# Antibody Fv design against the toxin CcdB

This site on CcdB, a bacterial toxin that poisons DNA gyrase, presents two kinds of chemistry side by side. A glycine-rich loop with exposed backbone runs into a pair of lysines, and next to it lies a patch of aromatic and aliphatic side chains. A binder has to cover nonpolar surface without leaving the neighbouring polar groups cut off from both water and partners.

Target sequence: MEQYCAYENTGSGKKVFPYLINLQHPVANVLKHILVAPVIEQNQLPDTQPPTKICPVITIAGQTYIVMTHMMAGLPQKELGKRVADLTADRAALRDAIAFLINGY

Starting Fv: VH: EVQLVQSGAEVKKPGSSVKVSCKASGGIFRHYYISWVRQAPGQGLEWMGVIIHVLGTTNYAQKFQGRVTITADESTSTAYMELSSLRSEDTAVYYCARDHLFPRSGASWGQGTLVTVSS VL: NFMLTQPHSVSESPGKTVTISCTRSSGSIGSDDVQWYQQRPGSAPTTVIYENSNRASGVPDRFSGSIDSSSNSASLTISGLKTEDEADYYCQSDGSDITSAVFGGGTKLTVL

Computed backbone of the complex, before any changes:
Amino acid sequence: MEQYCAYENTGSGKKVFPYLINLQHPVANVLKHILVAPVIEQNQLPDTQPPTKICPVITIAGQTYIVMTHMMAGLPQKELGKRVADLTADRAALRDAIAFLINGY
Amino acid sequence: EVQLVQSGAEVKKPGSSVKVSCKASGGIFRHYYISWVRQAPGQGLEWMGVIIHVLGTTNYAQKFQGRVTITADESTSTAYMELSSLRSEDTAVYYCARDHLFPRSGASWGQGTLVTVSS
Amino acid sequence: NFMLTQPHSVSESPGKTVTISCTRSSGSIGSDDVQWYQQRPGSAPTTVIYENSNRASGVPDRFSGSIDSSSNSASLTISGLKTEDEADYYCQSDGSDITSAVFGGGTKLTVL
């Protein structure tokens, strides 16, 4: 499982959150769980959306998704399906969202 | 302690409205969705609708569209279901249920509220 | 839209295994997650299985859920059947909408 890549959600909440972003550095791959953030289609959210600093906007297969960073969770690797996107170009935004949640800046 | 506590039984006349409350304890209210399900005497479970607070979204079963309104008050951790233009066939036990949006953990159910519609 | 069909009743002896079926009328059973609820007489439902095969907290491992694409159905299996398992059982699928739900008609389980 590659860090900052999006995977199909084959497990919990897949109807609402079709993809999961692997946030976990490979150094922690000895752990059986992977830290992920779920994503939701932008059009499923109301006009008043979460701040993009906390919940970055990304594109997967031409569709716009919101990363629900504040809902990140550790999941068994088996709940991640096929890799669907490489989001390393979004690494800074994803990392900054996590840092903001933890540190407030 | 995670519990859903519903308001008490009600007796209503045809043509009136009823508003049932469902107070959630425990957890962060906005991280759940809350569904309403009813059960007429001797019948099965019938889905009425859902509120997903974090999405700002409600969705209603077609059968109840126009008669049901589901709302929530995050400050009191309470969801409400209002059913208008009551008929005798609306006599049922009304349940609320909630589950985490992500990851899901299985729905927790309220104790039920009997609404009786009689002239 | 689709319907979920359950047998009206099933019965089996204590200690045996029972399977309750939930057949989907159109579209694939695998497209939308299936939940299972237990309802004892006079009581609110409680969740037994969510998302096809996950047991809810506190549910014994003798309860299991599965789906089968060839029969287009979900199943609840109860092994080591106990008299306390006598109840109505409902399957429920997430609907074709992101936020809707479909219930089966329910199955009365008699343990005798």
């Amino acid at each position: 499982m590659e860090q900052y890549c999006a995977y199909e959600n084959t497990g919990s909440g897949k109807k609402v959150f079709p993809y999961l972003i692997n946030l976990q550095h490979p150094v922690a791959n000895v752990l059986k769980h992977i830290l992920v953030a779920p994503v939701i289609e932008q059009n499923q959210l109301p006009d008043t959306q979460p701040p993009t600093k906390i919940c970055p906007v990304i594109t997967i297969a031409g569709q716009t998704y919101i990363v629900m960073t504040h809902m990140m969770a550790g999941l068994p690797q088996k709940e991640l399906g096929k890799r669907v996107a490489d989001l390393t170009a979004d690494r800074a935004a994803l990392r900054d969202a996590i840092a903001f949640l933890i540190n407030g800046y | 302690e995670v519990q859903l506590v519903q308001s008490g039984a009600e007796v209503k006349k045809p043509g009136s409205s009823v508003k049932v409350s469902c107070k959630a304890s425990g957890g962060i209210f906005r991280h759940y969705y809350i569904s309403w399900v009813r059960q007429a005497p001797g019948q099965g479970l019938e889905w009425m609708g859902v509120i997903i607070h974090v999405l700002g979204t409600t969705n209603y079963a077609q059968k109840f569209q126009g008669r049901v309104t589901i709302t929530a008050d995050e400050s009191t951790s309470t969801a409400y279901m209002e059913l208008s233009s009551l008929r005798s066939e609306d006599t049922a036990v009304y349940y609320c249920a909630r589950d985490h949006l992500f990851p899901r953990s299985g729905a927790s159910w309220g104790q039920g509220t009997l609404v009786t519609v009689s002239s | 839209n689709f319907m979920l069909t359950q047998p009206h009743s099933v019965s089996e002896s204590p200690g045996k295994t029972v399977t309750i079926s939930c057949t989907r009328s159109s579209g694939s059973i695998g497209s939308d997650d299936v939940q299972w609820y237990q309802q004892r007489p006079g009581s609110a439902p409680t969740t037994v299985i969510y998302e096809n095969s996950n047991r809810a907290s506190g549910v014994p491992d003798r309860f299991s859920g599965s789906i089968d694409s060839s029969s287009n159905s979900a199943s609840l299996t109860i092994s080591g059947l106990k008299t306390e398992d006598e109840a109505d059982y409902y399957c429920q699928s997430d609907g074709s909408d992101i936020t809707s739900a479909v219930f089966g008609g329910g199955t009365k389980l008699t343990v005798l």

Nothing here was measured: the structures were predicted, and every binding outcome was inferred from them. Binder residues carry H: for the heavy chain or L: for the light chain, target residues have no prefix, and numbering is sequential along each chain. Each variant was made from, and compared with, the current lead, which at first was the starting Fv.

1. H:Leu55Tyr was predicted to bind worse than the starting Fv. The CDR-H2 leucine had rested against Ile40, a pairing of two aliphatic side chains. With tyrosine, the complex could not be modelled reliably, so there were no new contacts to compare. The larger ring and its hydroxyl may have been a poor match for that nonpolar spot.

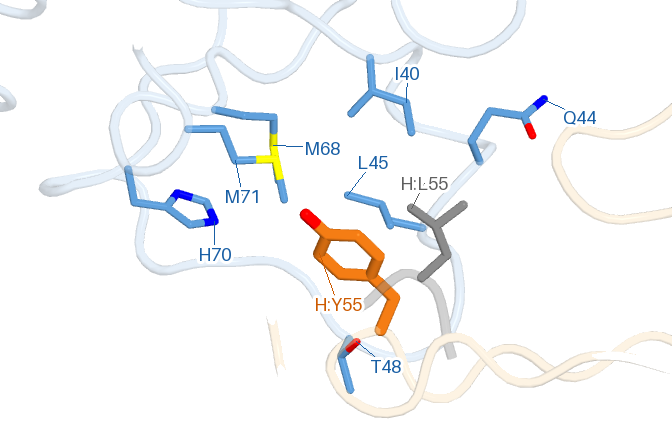
H:Leu55Tyr near Ile40, Gln44 and Met71, with the old side chain in gray, the new one in orange and target residues in blue. Only one of the repeated predictions is pictured each time, with dashes for its possible hydrogen bonds; the discussion ignores those that don't recur across predictions.

2. H:Phe102Tyr was predicted to be very harmful. In CDR-H3, the phenylalanine had nestled among Phe17, Leu20, Pro38 and Leu75, whereas the variant gave no dependable binding arrangement. Tyrosine adds only a hydroxyl, which suggests that this hydrophobic pocket lacked either room or a hydrogen-bond partner for it.

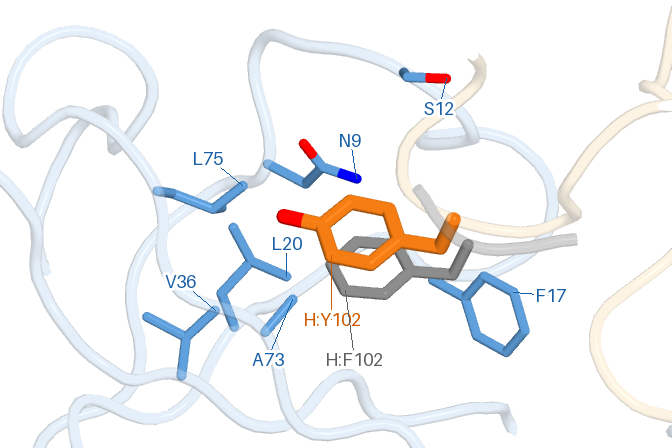
H:Phe102Tyr with Phe17, Leu20, Ala73 and Leu75 of the target.

3. L:Asp33Thr, in CDR-L1, was predicted to be harmless but no improvement, and was not kept. The aspartate's salt bridge with Lys14 gave way to a glancing contact with Ser12, and L:Gly95 lost its backbone hydrogen bond to Lys15. Meanwhile H:Arg104 rearranged its bonding to Ser12, and L:Glu51 gained a hydrogen bond to that serine's backbone, which may have offset the losses.

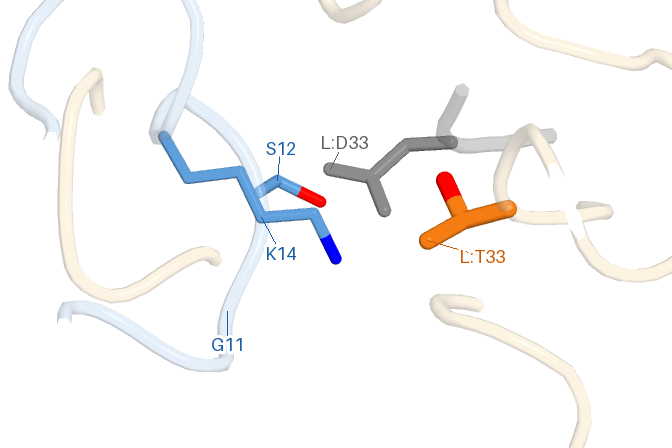
L:Asp33Thr beside the target's Gly11, Ser12 and Lys14.

4. H:Arg104Glu outperformed the starting Fv in silico and became the current lead. The CDR-H3 arginine had touched Gly13 and hydrogen-bonded through its backbone to Ser12, while the glutamate made no lasting contact. The binder shifted: H:Arg30 bonded to the His70 backbone, H:Tyr33 bonded to Ser12, and H:His31 met Ala73. In exchange, H:Phe102 left Phe17 and Leu75, and L:Glu51 stopped leaning on Ser12. The gain may have come from this repositioning, or from a more negative binder facing the target's lysines.

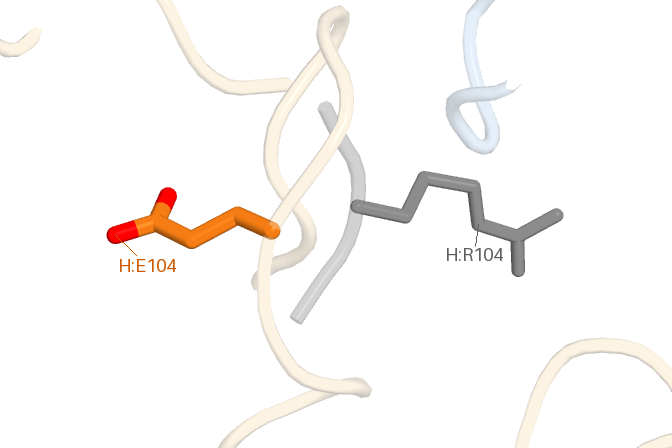
H:Arg104Glu, with the old binder laid onto the new pose and no target residue close enough to draw.

5. With L:Ile98Lys, the Fv was predicted to bind much more weakly. The CDR-L3 isoleucine had covered Val16. The lysine instead lay along Lys15 and Gln44 and formed a salt bridge with Glu41. In this setting, the new ion pair apparently did not make up for losing a hydrophobic contact and bringing a positive charge beside Lys15.

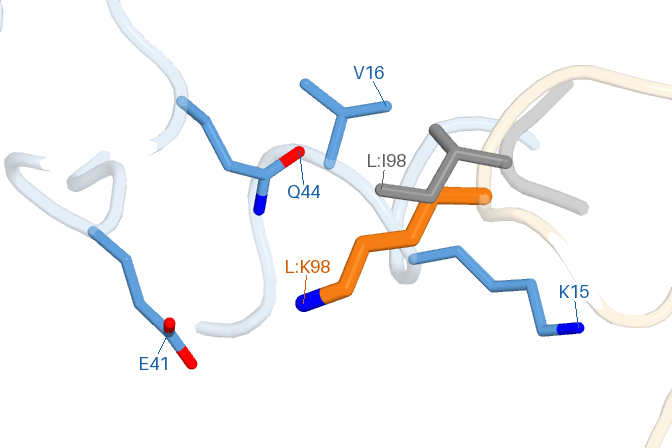
L:Ile98Lys among Lys15, Val16, Glu41 and Gln44.

6. H:Tyr33Glu underperformed the current lead in silico. The CDR-H1 tyrosine had pressed against Ser12 and hydrogen-bonded to it, but the glutamate only grazed that residue. H:Pro103 also lost Thr10, although H:Asp99 reached Ser12, H:Phe102 regained Leu75 and L:Glu51 met Thr10. Giving up the tyrosine's hold on the loop probably outweighed these additions.

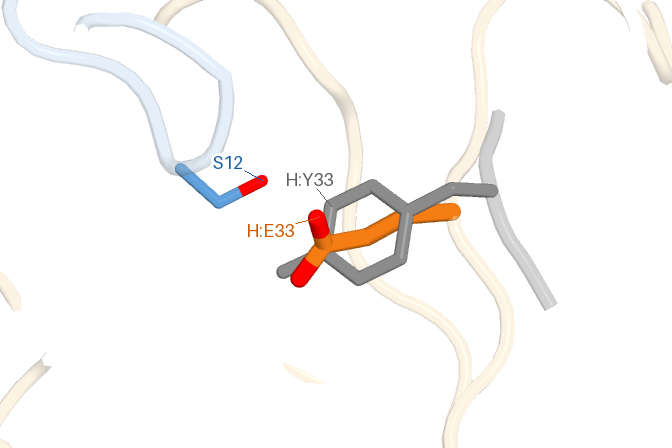
H:Tyr33Glu next to the target's Ser12.

7. H:Gly56Lys left predicted binding about the same and was not carried forward. Neither residue made a persistent contact with the target from this CDR-H2 position. The added side chain presumably stayed in solvent, where its length and charge mattered little.

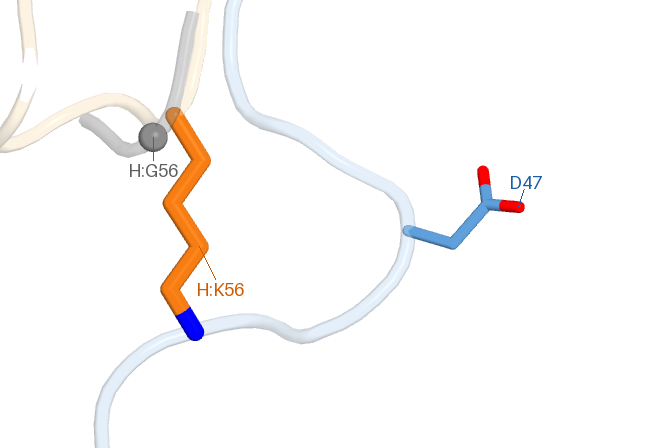
H:Gly56Lys and the target's Asp47.

8. L:Asp32Gln was predicted to bind far worse. The CDR-L1 aspartate had formed a salt bridge with Lys15, and the variant could not be placed on the target with confidence. Glutamine can hydrogen-bond but is longer and uncharged, so the result pointed to a need for the charge pair here, in contrast to the neighbouring L:Asp33.

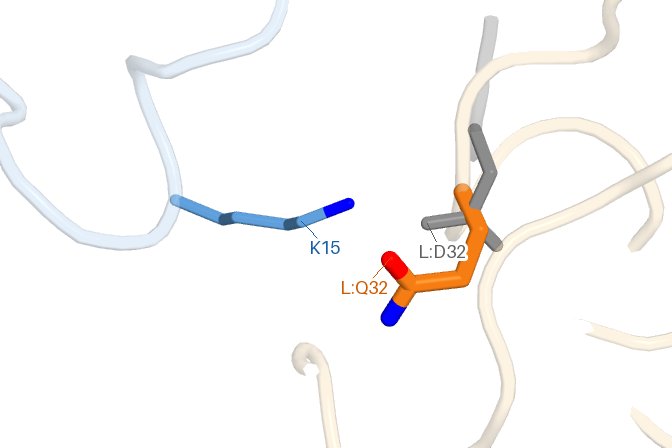
L:Asp32Gln alongside the target's Lys15.

9. H:Leu101Gly, in CDR-H3, was predicted to be harmful. The leucine had contacted Gly13 and Phe17 while its backbone hydrogen-bonded to Asn9 and to the Gly13 backbone. Glycine merely brushed Gly13 and Phe17. The binder moved, bringing H:Tyr33 to Val16 and H:Val54 to Phe17 and Ile40, but undoing the CDR-H1 contacts gained in variant 4. Glycine has the same backbone bonding groups, so the side chain likely helped hold them in place.

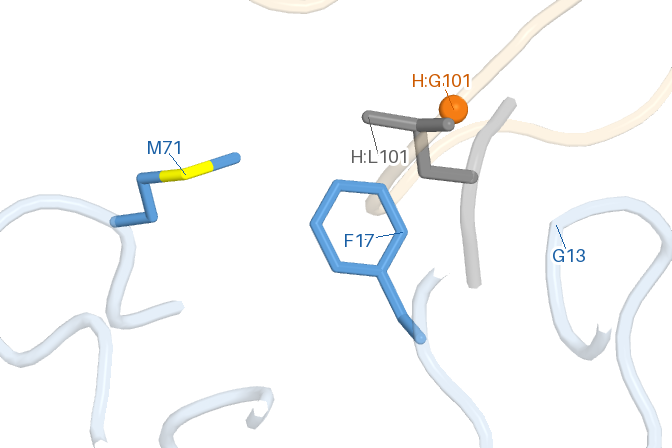
H:Leu101Gly with Gly13, Phe17 and Met71.

10. H:Phe102Val underperformed by a wide margin in silico. In the current lead the ring sat against Leu20, Pro38 and Ala73; with valine, no trustworthy complex emerged. Valine is nonpolar but short and branched close to the backbone, which suggests that the pocket required reach and shape as well as hydrophobicity.

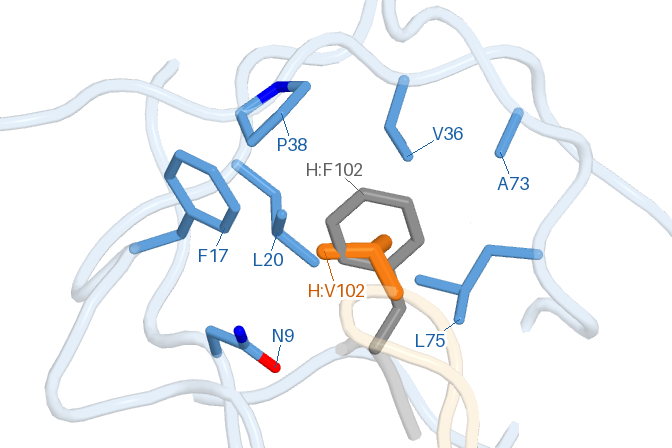
H:Phe102Val amid Phe17, Leu20, Pro38, Ala73 and Leu75.

11. H:Arg30Leu was predicted to be neutral, and the arginine stayed. Its hydrogen bond from CDR-H1 to the His70 backbone was replaced by a nonpolar contact between leucine and Met71. The two interactions seemed to be of similar worth.

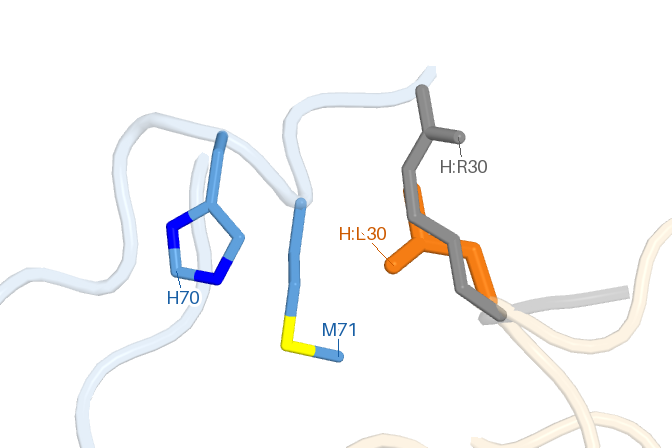
H:Arg30Leu near His70 and Met71.

12. H:Pro103Met was predicted to bind more tightly and joined H:Arg104Glu in the current lead. The CDR-H3 proline had touched Thr10, Gly11, Leu75 and Glu79, of which methionine kept Leu75 and Glu79. Along the same loop, H:Asp99 met Ser12, H:His100 formed a backbone-to-backbone hydrogen bond with Ser12, and H:Phe102 recovered Phe17. The hydrogen bonds from H:Arg30 to His70 and from H:Tyr33 to Ser12 were lost. Removing proline's backbone constraint may have let CDR-H3 settle more closely onto the target.

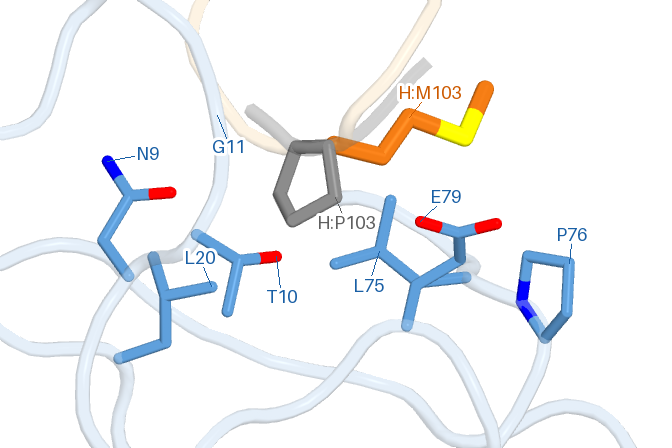
H:Pro103Met with Thr10, Gly11, Leu75 and Glu79.

13. L:Asp94Glu performed on a par with the current lead in silico and was set aside. The CDR-L3 aspartate had scarcely reached Lys15, whereas the longer glutamate formed a salt bridge with it. That bridge perhaps added little because Lys15 already had an acidic partner in L:Asp32.

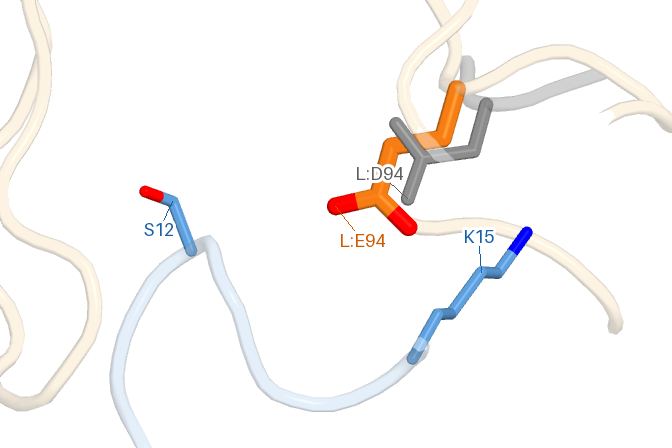
L:Asp94Glu beside Ser12 and Lys15.

14. H:Phe102Thr was predicted to bind far more weakly. Phenylalanine had spanned Phe17, Leu20, Pro38, Ala73 and Leu75, but threonine reached only Leu20 and Pro38. Elsewhere, H:Met103 traded Glu79 for Pro76, H:Ile52 met Val16, and H:Glu104 hydrogen-bonded to Thr10. These adjustments evidently could not compensate for a small, partly polar residue in the pocket.

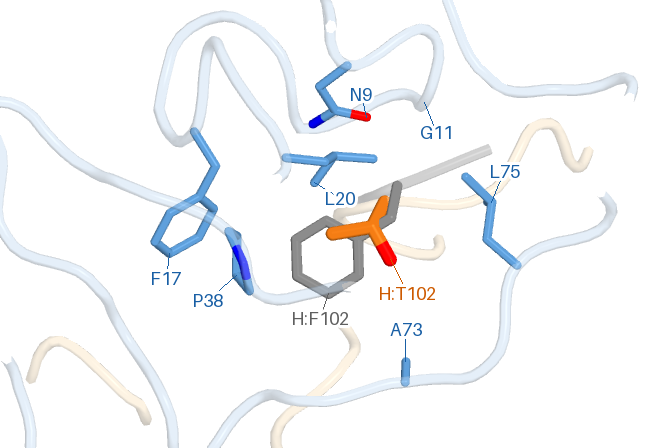
H:Phe102Thr surrounded by Phe17, Leu20, Pro38, Ala73 and Leu75.

15. H:Tyr33Glu, tried again, was predicted to be helpful and entered the current lead. Both residues lay against Ser12, while H:Thr57 gained contact with Pro46 and H:Leu101 lost Phe17. Only H:Pro103Met distinguished this background from that of variant 6. With it, the tyrosine no longer hydrogen-bonded to Ser12, so replacing it plausibly cost less, and the extra negative charge may have suited the lysine-bearing site.

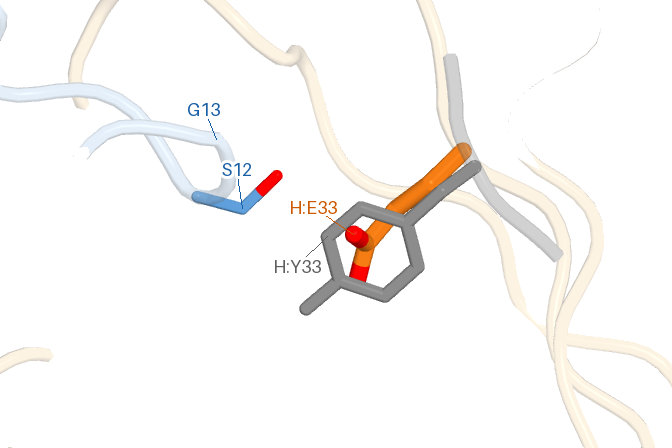
H:Tyr33Glu with the target's Ser12 and Gly13.

16. A repeat of L:Ile98Lys was predicted to be harmless, though it offered no gain and was not kept. Isoleucine now touched Lys15, Val16 and Gln44; lysine retained Lys15 and Gln44 and made no bridge to Glu41. Val16 was lost just as in variant 5, so the contacts did not explain why the large penalty had disappeared.

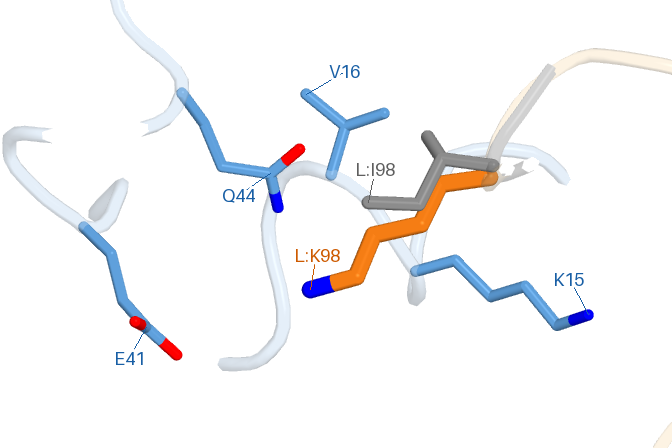
L:Ile98Lys near Lys15, Val16, Glu41 and Gln44.

17. For H:Leu101His, predicted binding was much worse. Histidine preserved the backbone hydrogen bonds to Asn9 and Gly13, but leaned on Phe17 and Met71 instead of Gly13. The binder shifted, breaking the backbone pairing of H:His100 with Ser12 and a salt bridge between L:Glu51 and Lys14. Accommodating the more polar, rigid ring may have pulled these other contacts apart.

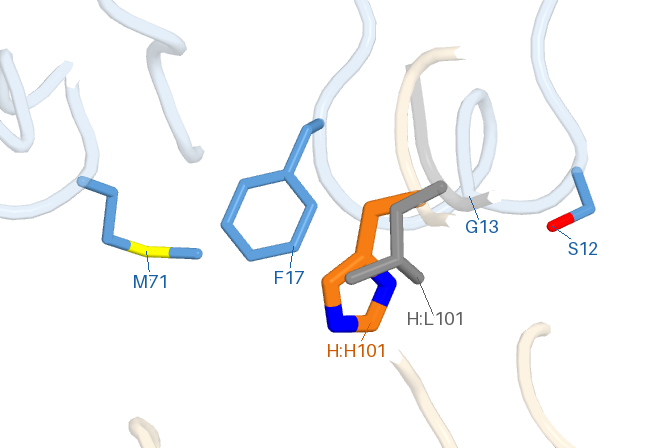
H:Leu101His among Ser12, Gly13, Phe17 and Met71.

18. H:Phe102Asn was predicted to be severely harmful. The ring had engaged Phe17, Leu20, Pro38, Ala73 and Leu75, and with asparagine the binder's placement became uncertain. A small polar amide would probably fill little of that pocket and pay a price for leaving water.

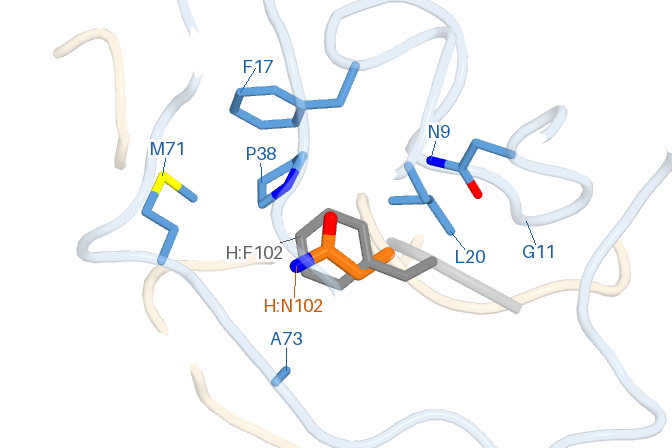
H:Phe102Asn with Phe17, Leu20, Pro38 and Ala73.

The best design overall was variant 15, carrying H:Tyr33Glu + H:Pro103Met + H:Arg104Glu. It was predicted to bind far better than the starting Fv, and its interface was modelled with confidence.

Final Fv: VH: EVQLVQSGAEVKKPGSSVKVSCKASGGIFRHYEISWVRQAPGQGLEWMGVIIHVLGTTNYAQKFQGRVTITADESTSTAYMELSSLRSEDTAVYYCARDHLFMESGASWGQGTLVTVSS VL: NFMLTQPHSVSESPGKTVTISCTRSSGSIGSDDVQWYQQRPGSAPTTVIYENSNRASGVPDRFSGSIDSSSNSASLTISGLKTEDEADYYCQSDGSDITSAVFGGGTKLTVL

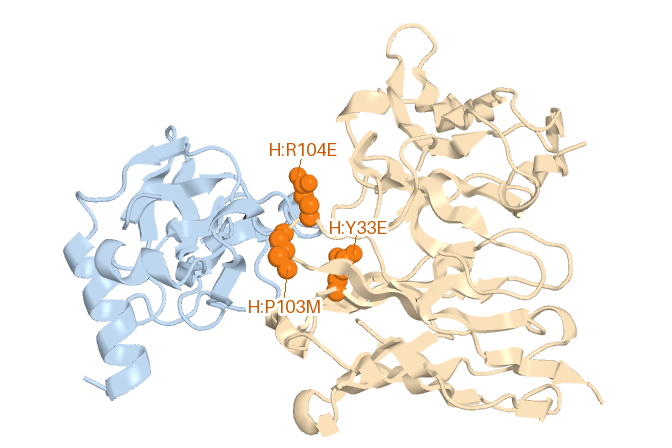
The whole final complex, with the target in pale blue, the binder in pale orange and the side chains that differ from the start as orange spheres.

The predictions favored an interface centred on CDR-H3, with phenylalanine at H:102 filling the pocket of Phe17, Leu20, Pro38, Ala73 and Leu75. Beside it, the backbones of H:His100 and H:Leu101 bonded to the target loop at Asn9, Ser12 and Gly13. Leucine was the preferred side chain at H:101, and methionine did better than proline at H:103. In CDR-H2, the aliphatic H:Leu55 ended up covering Phe17, Ile40 and Pro46.

Around this core, the predictions favored acidic residues, above all L:Asp32 opposite Lys15. L:Asp33 and L:Glu51 paired with Lys14, although threonine could stand in for L:Asp33 in the starting Fv, and a further salt bridge to Lys15 brought no gain. Glutamate was preferred to arginine at H:104, and to tyrosine at H:33 only once H:Met103 was present. H:30, H:56 and L:94 tolerated the mutations tried.

The changes that the predictions argued against were a smaller or more polar residue at H:102, even tyrosine; glycine or histidine at H:101; tyrosine at H:55; and neutral glutamine at L:32. Isoleucine was the safer choice at L:98, where lysine ranged from very harmful to neutral. As at H:33, the predicted effect there depended on the rest of the binder.